Q: The target is a putative 3-methyladenine DNA glycosylase from Actinomycetota.

Target sequence: MSIRRDVLAGPVLEVAPALLGARLTHAGVTLRLTEVEAYAGAVDPGSHAFRGRTPRTAVMFGPAGHLYVYFTYGMHFCANVVTGPEGQASAVLLRAGEVVAGHEVAAARRPGVRERDWARGPARLARTLAFGRDENGLDLLDPAGPGRLEPPAEPPPTGAVRTGPRVGVSGPGGDGDDFPWRFWLADEPTVSVYRPAVRRRRD

Starting minibinder: NSEAEEMEEIYALAGELYKALMAVLTPEEREQFDRLGEDGDDSDDETKKAHFEIIRKFLERHRDKPDALRGLKLLDELMRKLWR

Structure prediction before any mutation:
């Protein structure tokens, strides 16, 4: 059973932690999500939509439950789940997960990569689920579609959800006090390593 | 918000560079490129620069193709914006 669209159309800071433990299926692999980040659009200096709508960010303003997939200067794709009401841009970045089905497919797709590391970080997650440019805008809630987002099998134990600064976000949006909008499951080996943003040289 | 505008330009250049690469890379080069992306996420500047030089070599092998020449220009502009 897929998550309902009206649940994902809710506030991103409520949706993001609720996606921990959710199961995401695409291209023969199912991930249980262990780490995500919230991006709140116009009120969030770390969001791609902070300065409004562009052709690149247009998907973020559309219906909740669609993928927003973009290519980064780290030379990899990142995949996000669009949240919030249509017309307002917010999204949850998918940062890490554990493969729970399709292990043979994942192994063949990820030769030489340890199972723990298959989806340990947004680049790895996107590769293991085969998310790329063609999947931008994919409706994860379409029962006839190639992707599926299912609710967690059970809620995380009390105290299992951790929060902290977002990984790789420069400027004010990376501040851990003002924007503790990275959410992960405690004691999960697939959760990525936190690194503060690498600042670009200026001068 | 000058930094936010520069980041938007950087993402646009990265996306255009990806398109140029996909137009010219062989399947073997595509595999190497994909592995660079996994290591490049939140990597330090030294690692990113090394990866960009590998990407430059891929594009240089295909200089007879317009998309590779475009990719080389995009790569140079991207690196200049990242490390000026």
């Amino acid at each position: 059973m897929s998550i309902r669209r009206d649940v994902l159309a809710g506030p991103v800071l409520e949706v993001a932690p609720a996606l921990l433990g959710a199961r995401l299926t695409h291209a023969g692999v199912t991930l249980r999500l262990t780490e995500v980040e919230a991006y709140a659009g116009a009120v969030d200096p770390g969001s791609h939509a902070f300065r409004g709508r562009t052709p690149r960010t247009a998907v973020m303003f559309g219906p909740a439950g669609h993928l927003y997939v973009y290519f980064t200067y780290g030379m990899h794709f990142c995949a996000n789940v669009v949240t919030g009401p249509e017309g307002q841009a917010s999204a949850v970045l998918l940062r890490a997960g554990e493969v729970v089905a399709g292990h043979e497919v994942a192994a063949a797709r990820r030769p030489g990569v340890r199972e723990r590391d298959w989806a340990r970080g947004p680049a790895r997650l996107a590769r293991t689920l085969a998310f790329g440019r063609d999947e931008n805008g994919l409706d994860l809630l379409d029962p006839a579609g190639p992707g599926r987002l299912e609710p967690p099998a059970e809620p995380p134990p009390t105290g299992a959800v951790r929060t902290g600064p977002r990984v790789g976000v420069s400027g004010p949006g990376g501040d851990g006090d003002d924007f503790p909008w990275r959410f992960w499951l405690a004691d999960e080996p697939t959760v990525s390593v936190y690194r503060p943003a690498v600042r670009r040289r200026r001068d | 918000n000058s930094e936010a505008e520069e980041m938007e330009e950087i993402y646009a250049l990265a996306g255009e560079l990806y398109k140029a690469l996909m137009a010219v890379l062989t399947p073997e080069e595509r595999e190497q490129f994909d592995r660079l992306g996994e290591d490049g996420d939140d990597s330090d500047d030294e690692t990113k620069k090394a990866h960009f030089e590998i990407i430059r070599k891929f594009l240089e092998r295909h200089r007879d193709k317009p998309d590779a020449l475009r990719g080389l220009k995009l790569l140079d502009e991207l690196m200049r914006k990242l490390w000026r």

A: All structures and changes in binding discussed here are computed predictions, not laboratory measurements.

Q: What does Tyr11His + Asp42Glu do to the binder?

A: The modelled interface deteriorates, so the starting design remains the current lead. Tyr11, in the binder's first helix, lies against target His48, Arg56, Tyr70, Thr72 and Tyr73, while the smaller histidine keeps only Arg56 and Tyr73. Glu42, in a binder loop, reaches target Val169 and Ser170, and the binder shifts. The lost packing may outweigh the new loop contacts.

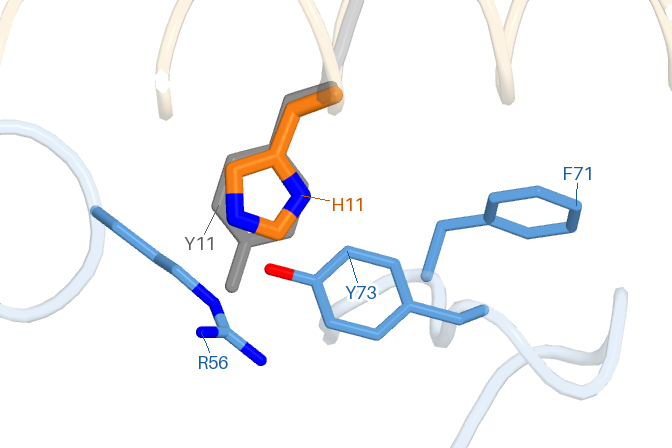
Tyr11His near target Arg56, Phe71 and Tyr73, with the old binder laid onto the new pose, the old side chain gray, the new orange and target residues blue. These views use one predicted model apiece and draw its polar contacts as dashes; the text follows the consensus of the predictions, so the two can differ.

Q: And Tyr11His + Gly15Tyr + Asp34Ile?

A: This candidate is far more likely to bind, by the model, and becomes the current lead. In the first helix, Gly15 hardly reaches target Phe71, whereas tyrosine rests against Phe71, Phe77 and Arg133. Binder His11 hydrogen-bonds to target Arg56, and Ile34, in the second helix, meets target Arg127 as aspartate does. Covering the aromatic patch plausibly drives the gain, though no mutation is isolated.

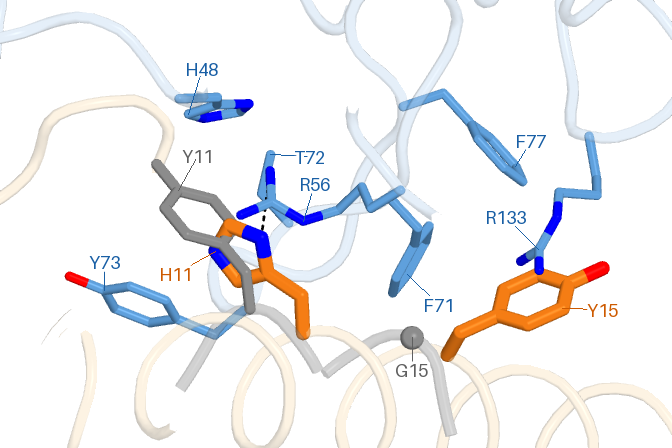
Tyr11His + Gly15Tyr, with target residues including Arg56, Phe71, Phe77 and Arg133.

Q: How does His11Tyr + Asp44Pro fare?

A: The modelled interface improves, and both mutations join Tyr15 and Ile34 in the current lead. The restored Tyr11 regains its broad packing and hydrogen-bonds to target His48. Pro44 has less contact with target Val198 than aspartate does, but might stiffen the binder's loop. Either change could contribute.

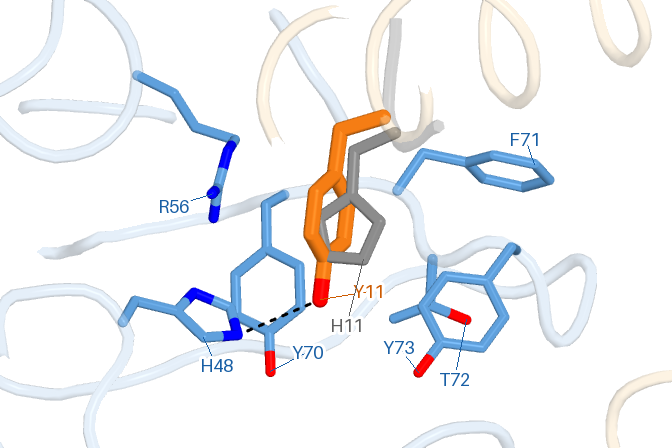
His11Tyr among target His48, Arg56 and Tyr70 through Tyr73.

Q: What about Tyr15Thr + Asp42Leu?

A: Binding becomes far less likely, by the model. Threonine removes the ring covering target Phe71 and Phe77, and leucine cannot form Asp42's salt bridge to target Arg95. Both losses may matter, but this candidate's placement is too uncertain to describe new contacts.

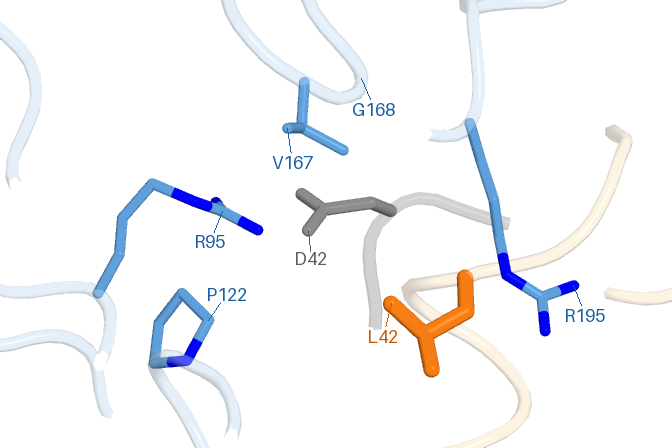
Asp42Leu laid onto the current lead's pose, near target Arg95, Val167 and Arg195.

Q: What happens with Tyr15Glu + Asp41Glu?

A: The modelled interface deteriorates. Glu15 forms a salt bridge with target Arg133 but gives up Phe71 and Phe77. In the binder's loop, Asp41 hydrogen-bonds to target His76 and the backbone of Ala123. The longer glutamate loses both bonds, suggesting that reach matters here as well as charge.

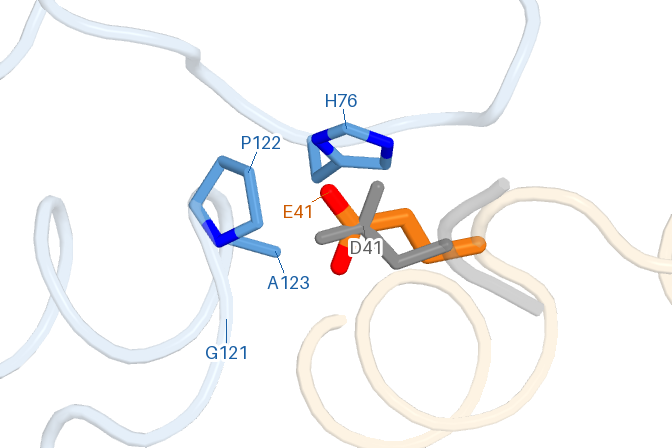
Asp41Glu beside target His76, Pro122 and Ala123.

Q: And Ala4Arg + Tyr11Ala + Asp41Tyr?

A: The modelled interface deteriorates sharply. Arg4, in the first helix, makes fuller contact with target Thr54, but Ala11 retains only Arg56 from tyrosine's target partners. Tyr41 still lies against target His76 and Pro122, without aspartate's hydrogen bonds. Two anchors appear to be compromised together.

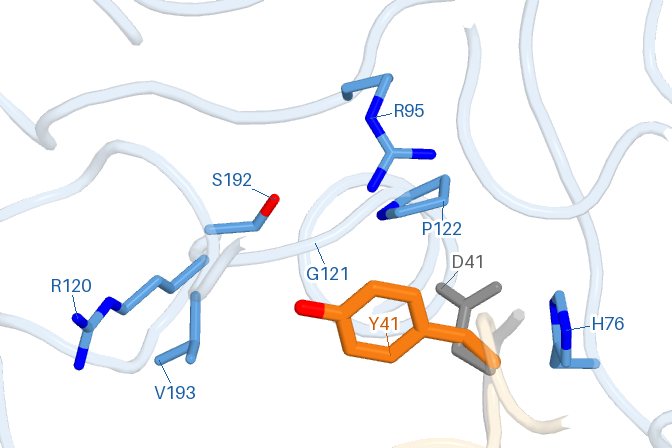
Asp41Tyr with target residues including His76, Arg95 and Pro122.

Q: What comes of Tyr15Gly + Gly37Arg + Pro44Asp?

A: By the model, this candidate is much less likely to bind. Arg37, in the second helix, adds a hydrogen bond to the backbone of target Gly74, while Asp44, like proline, only grazes target Val198. Gly15 leaves the target's Phe71 and Phe77 patch largely uncovered, which seems the likeliest cause.

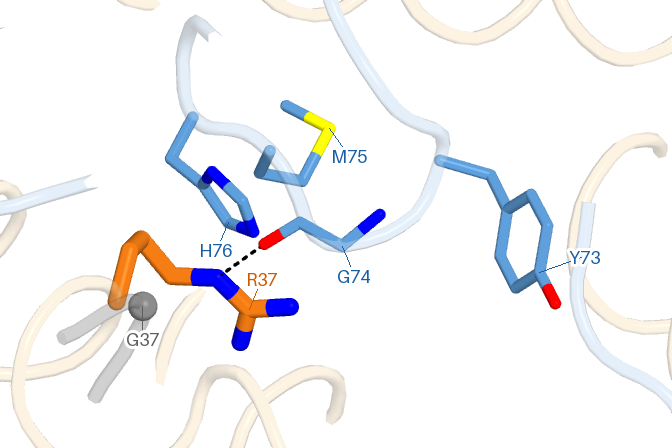
Gly37Arg alongside target Tyr73, Gly74, Met75 and His76.

Q: How about Ala14Gly + Glu38Trp?

A: There is a large deterioration in the modelled interface. Glycine loses Ala14's snug fit against target Phe71 and Tyr73 and may loosen the first helix. In the second helix, tryptophan trades Glu38's salt bridges to target Arg110 and Arg124 for contact with Gly74 and His76, and the binder repositions.

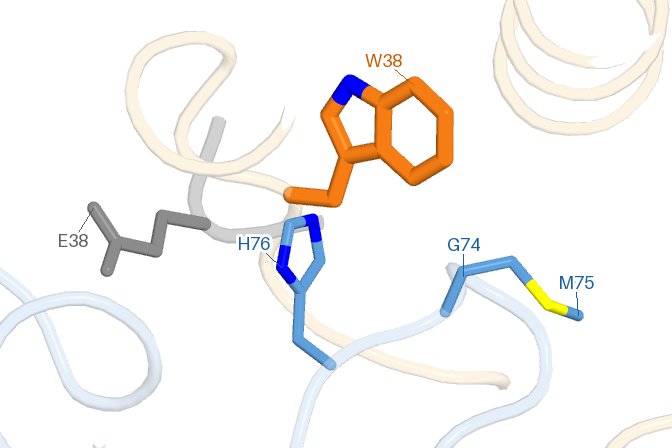
Glu38Trp near target Gly74, Met75 and His76, with the old binder laid onto the new pose.

Q: What does Ile34Tyr + Arg35Phe + Asp41Met give?

A: A candidate far less likely to bind, by the model. Tyr34 gains a hydrogen bond to target Arg127, and neighboring position 35 goes from marginal contact to nothing consistent. As the binder shifts, Met41 leaves aspartate's site at target His76 and Ala123 for Thr72 and Tyr73. Losing that polar anchor may outweigh the added bond.

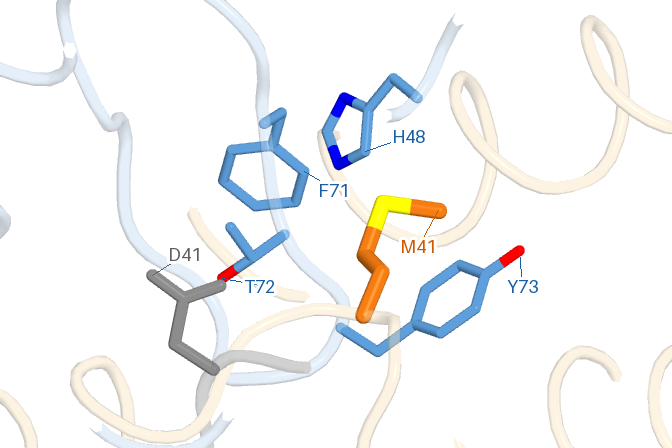
Asp41Met near target His48, Thr72 and Tyr73, with the old binder superimposed on the new pose.

Q: And Ala14Thr + Gly37His + Ile55Glu?

A: The modelled interface deteriorates greatly. Thr14 keeps alanine's partners, His37 adds a hydrogen bond to the backbone of target Gly74, and Glu55, in the third helix, still meets target Met75. Those contacts alone don't explain the result. A charge against nonpolar methionine, or crowding at the two small positions, could be responsible.

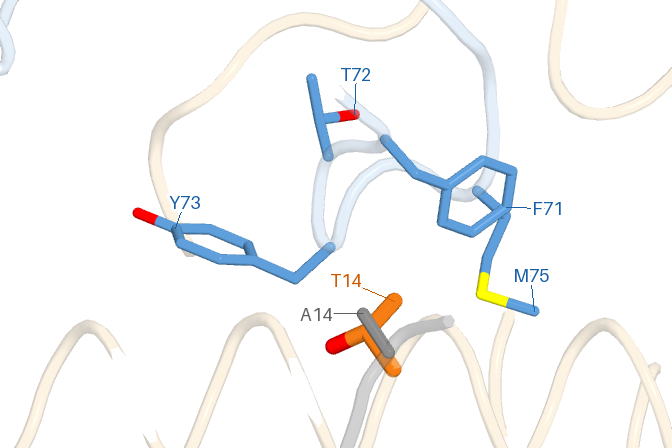
Ala14Thr beside target Phe71, Thr72, Tyr73 and Met75.

Q: What is the effect of Tyr15Phe + Pro44Arg?

A: By the model, binding is much less likely. Phe15 keeps tyrosine's packing partners and Arg44 leans on target Val198, yet the binder moves and its Tyr11 loses target His48 and Tyr70. The missing hydroxyl, a more flexible loop or added positive charge near an arginine-rich surface might each contribute.

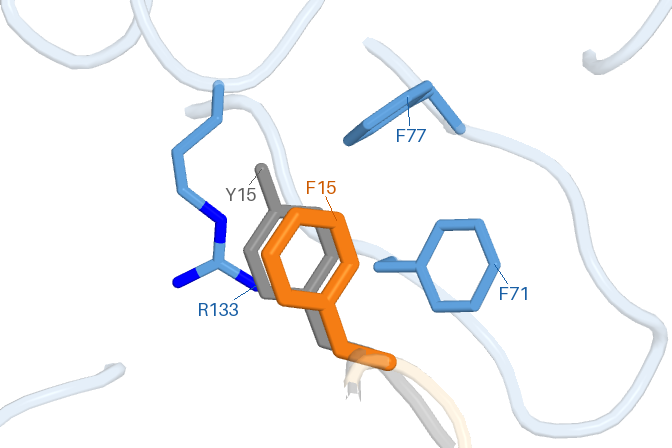
Tyr15Phe with target Phe71, Phe77 and Arg133.

Q: How does Asn1His + Ile10Ala + Ile34Lys turn out?

A: The modelled interface deteriorates. The binder's first residue loses contact with target Arg51, and shortening Ile10 in the first helix removes most of its contact with target Tyr73. Lys34 still lies against target Arg127, but its positive charge probably suits that neighbor poorly.

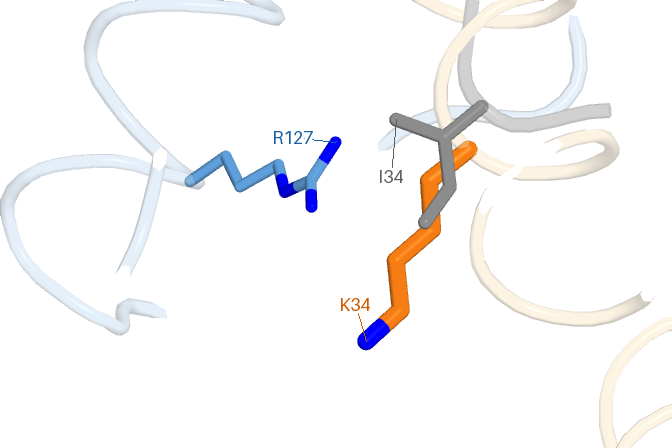
Ile34Lys next to target Arg127.

Q: What about Tyr11Arg + Asp41Arg + Leu82Phe?

A: This candidate is far less likely to bind, by the model. Arg11 keeps target Tyr73 but sits near the like charge of Arg56. In the shifted pose, Arg41 has no stable partner, and Phe82, in the fourth helix, loses leucine's contact with target Tyr73. Repulsion may compound the lost packing and hydrogen bonds.

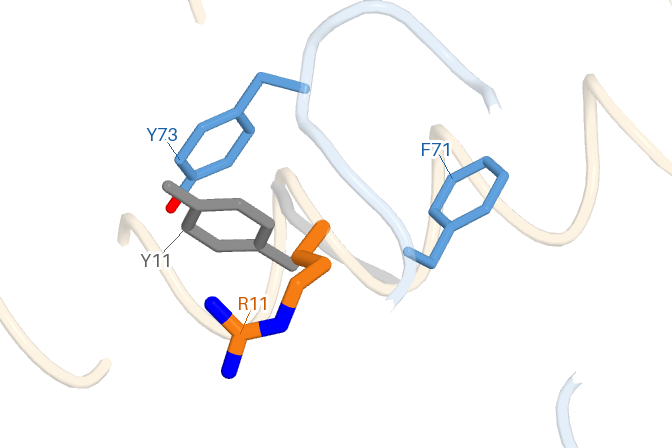
Tyr11Arg near target Phe71 and Tyr73, with the old binder laid onto the new pose.

Q: And Asn1Asp + Tyr15Glu + Ile34Asp?

A: The modelled interface deteriorates severely. Asp1 and Glu15 form salt bridges with target Arg51 and Arg133 respectively, and Asp34 stays against target Arg127. However, Tyr15's packing disappears, as does binder Glu3's bridge to Arg51. New charge pairs apparently cannot make up for these losses.

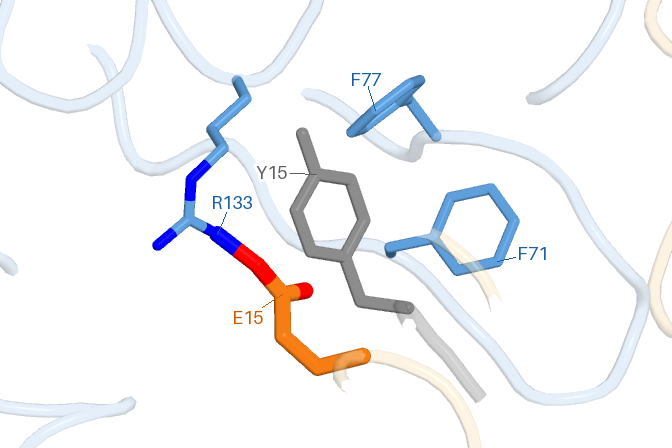
Tyr15Glu with target Phe71, Phe77 and Arg133.

Q: What happens with Glu31Lys + Glu38Arg + Glu46Asp?

A: Binding is far less likely, by the model. Reversing the second helix's charges removes Glu31's salt bridge to target Arg127 and Glu38's bridges to target Arg110 and Arg124, leaving binder Arg38 near the positive Arg124. Position 46, in the third helix, has no lasting contact either way, so the reversals are the probable cause.

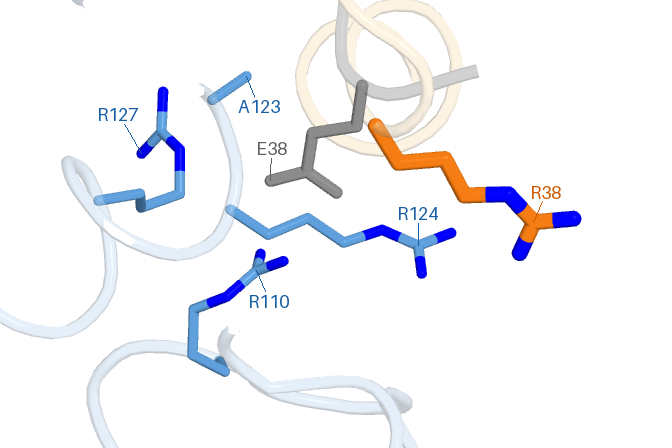
Glu38Arg among target Arg110, Ala123, Arg124 and Arg127.

Q: Which design comes out best overall?

A: The third candidate, which differs from the start by Gly15Tyr + Asp34Ile + Asp44Pro. By the model, it is far more likely to bind than the starting design, and its interface is predicted with confidence.

Final sequence: NSEAEEMEEIYALAYELYKALMAVLTPEEREQFIRLGEDGDDSPDETKKAHFEIIRKFLERHRDKPDALRGLKLLDELMRKLWR

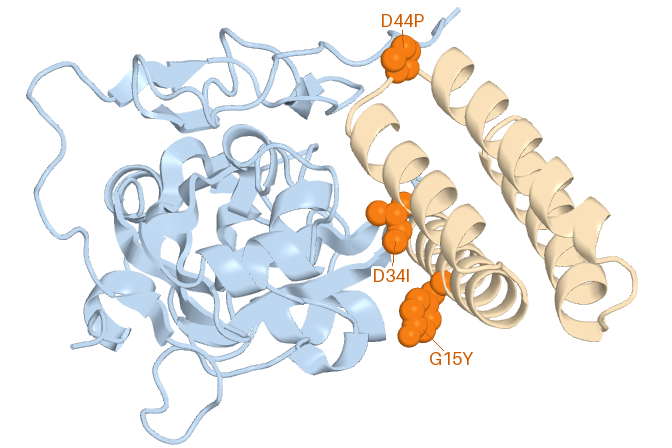
The whole final complex, with the target pale blue, the binder pale orange and the Gly15Tyr + Asp34Ile + Asp44Pro side chains as orange spheres.

Q: What does this target want from a binder?

A: The predictions favor an aromatic, nonpolar core edged with acidic residues, though individual roles are inferred from combined mutations. In the core, they favor binder Tyr11 against target His48 and Tyr70, and binder Tyr15 and Tyr18 over target Phe71 and Phe77, with a compact alanine at binder position 14. Binder Ile10 and Leu82 cover target Tyr73, while binder Leu17, Phe33, Phe52 and Ile55 surround target Met75.

Around that core, they favor binder Glu3, Glu8, Glu31 and Asp42 pairing with target Arg51, Arg56, Arg127 and Arg95 respectively, and binder Glu38 bridging target Arg110 and Arg124. The binder's short Asp41 suits hydrogen bonding to target His76 and Ala123. Binder Ile34 and Pro44 belong to the favored design, but their separate value is unresolved.

The predictions disfavor candidates that strip the rings from binder positions 11 or 15, replace Asp41 with something longer, put a charge against target Met75, or aim positive side chains at the target's arginines.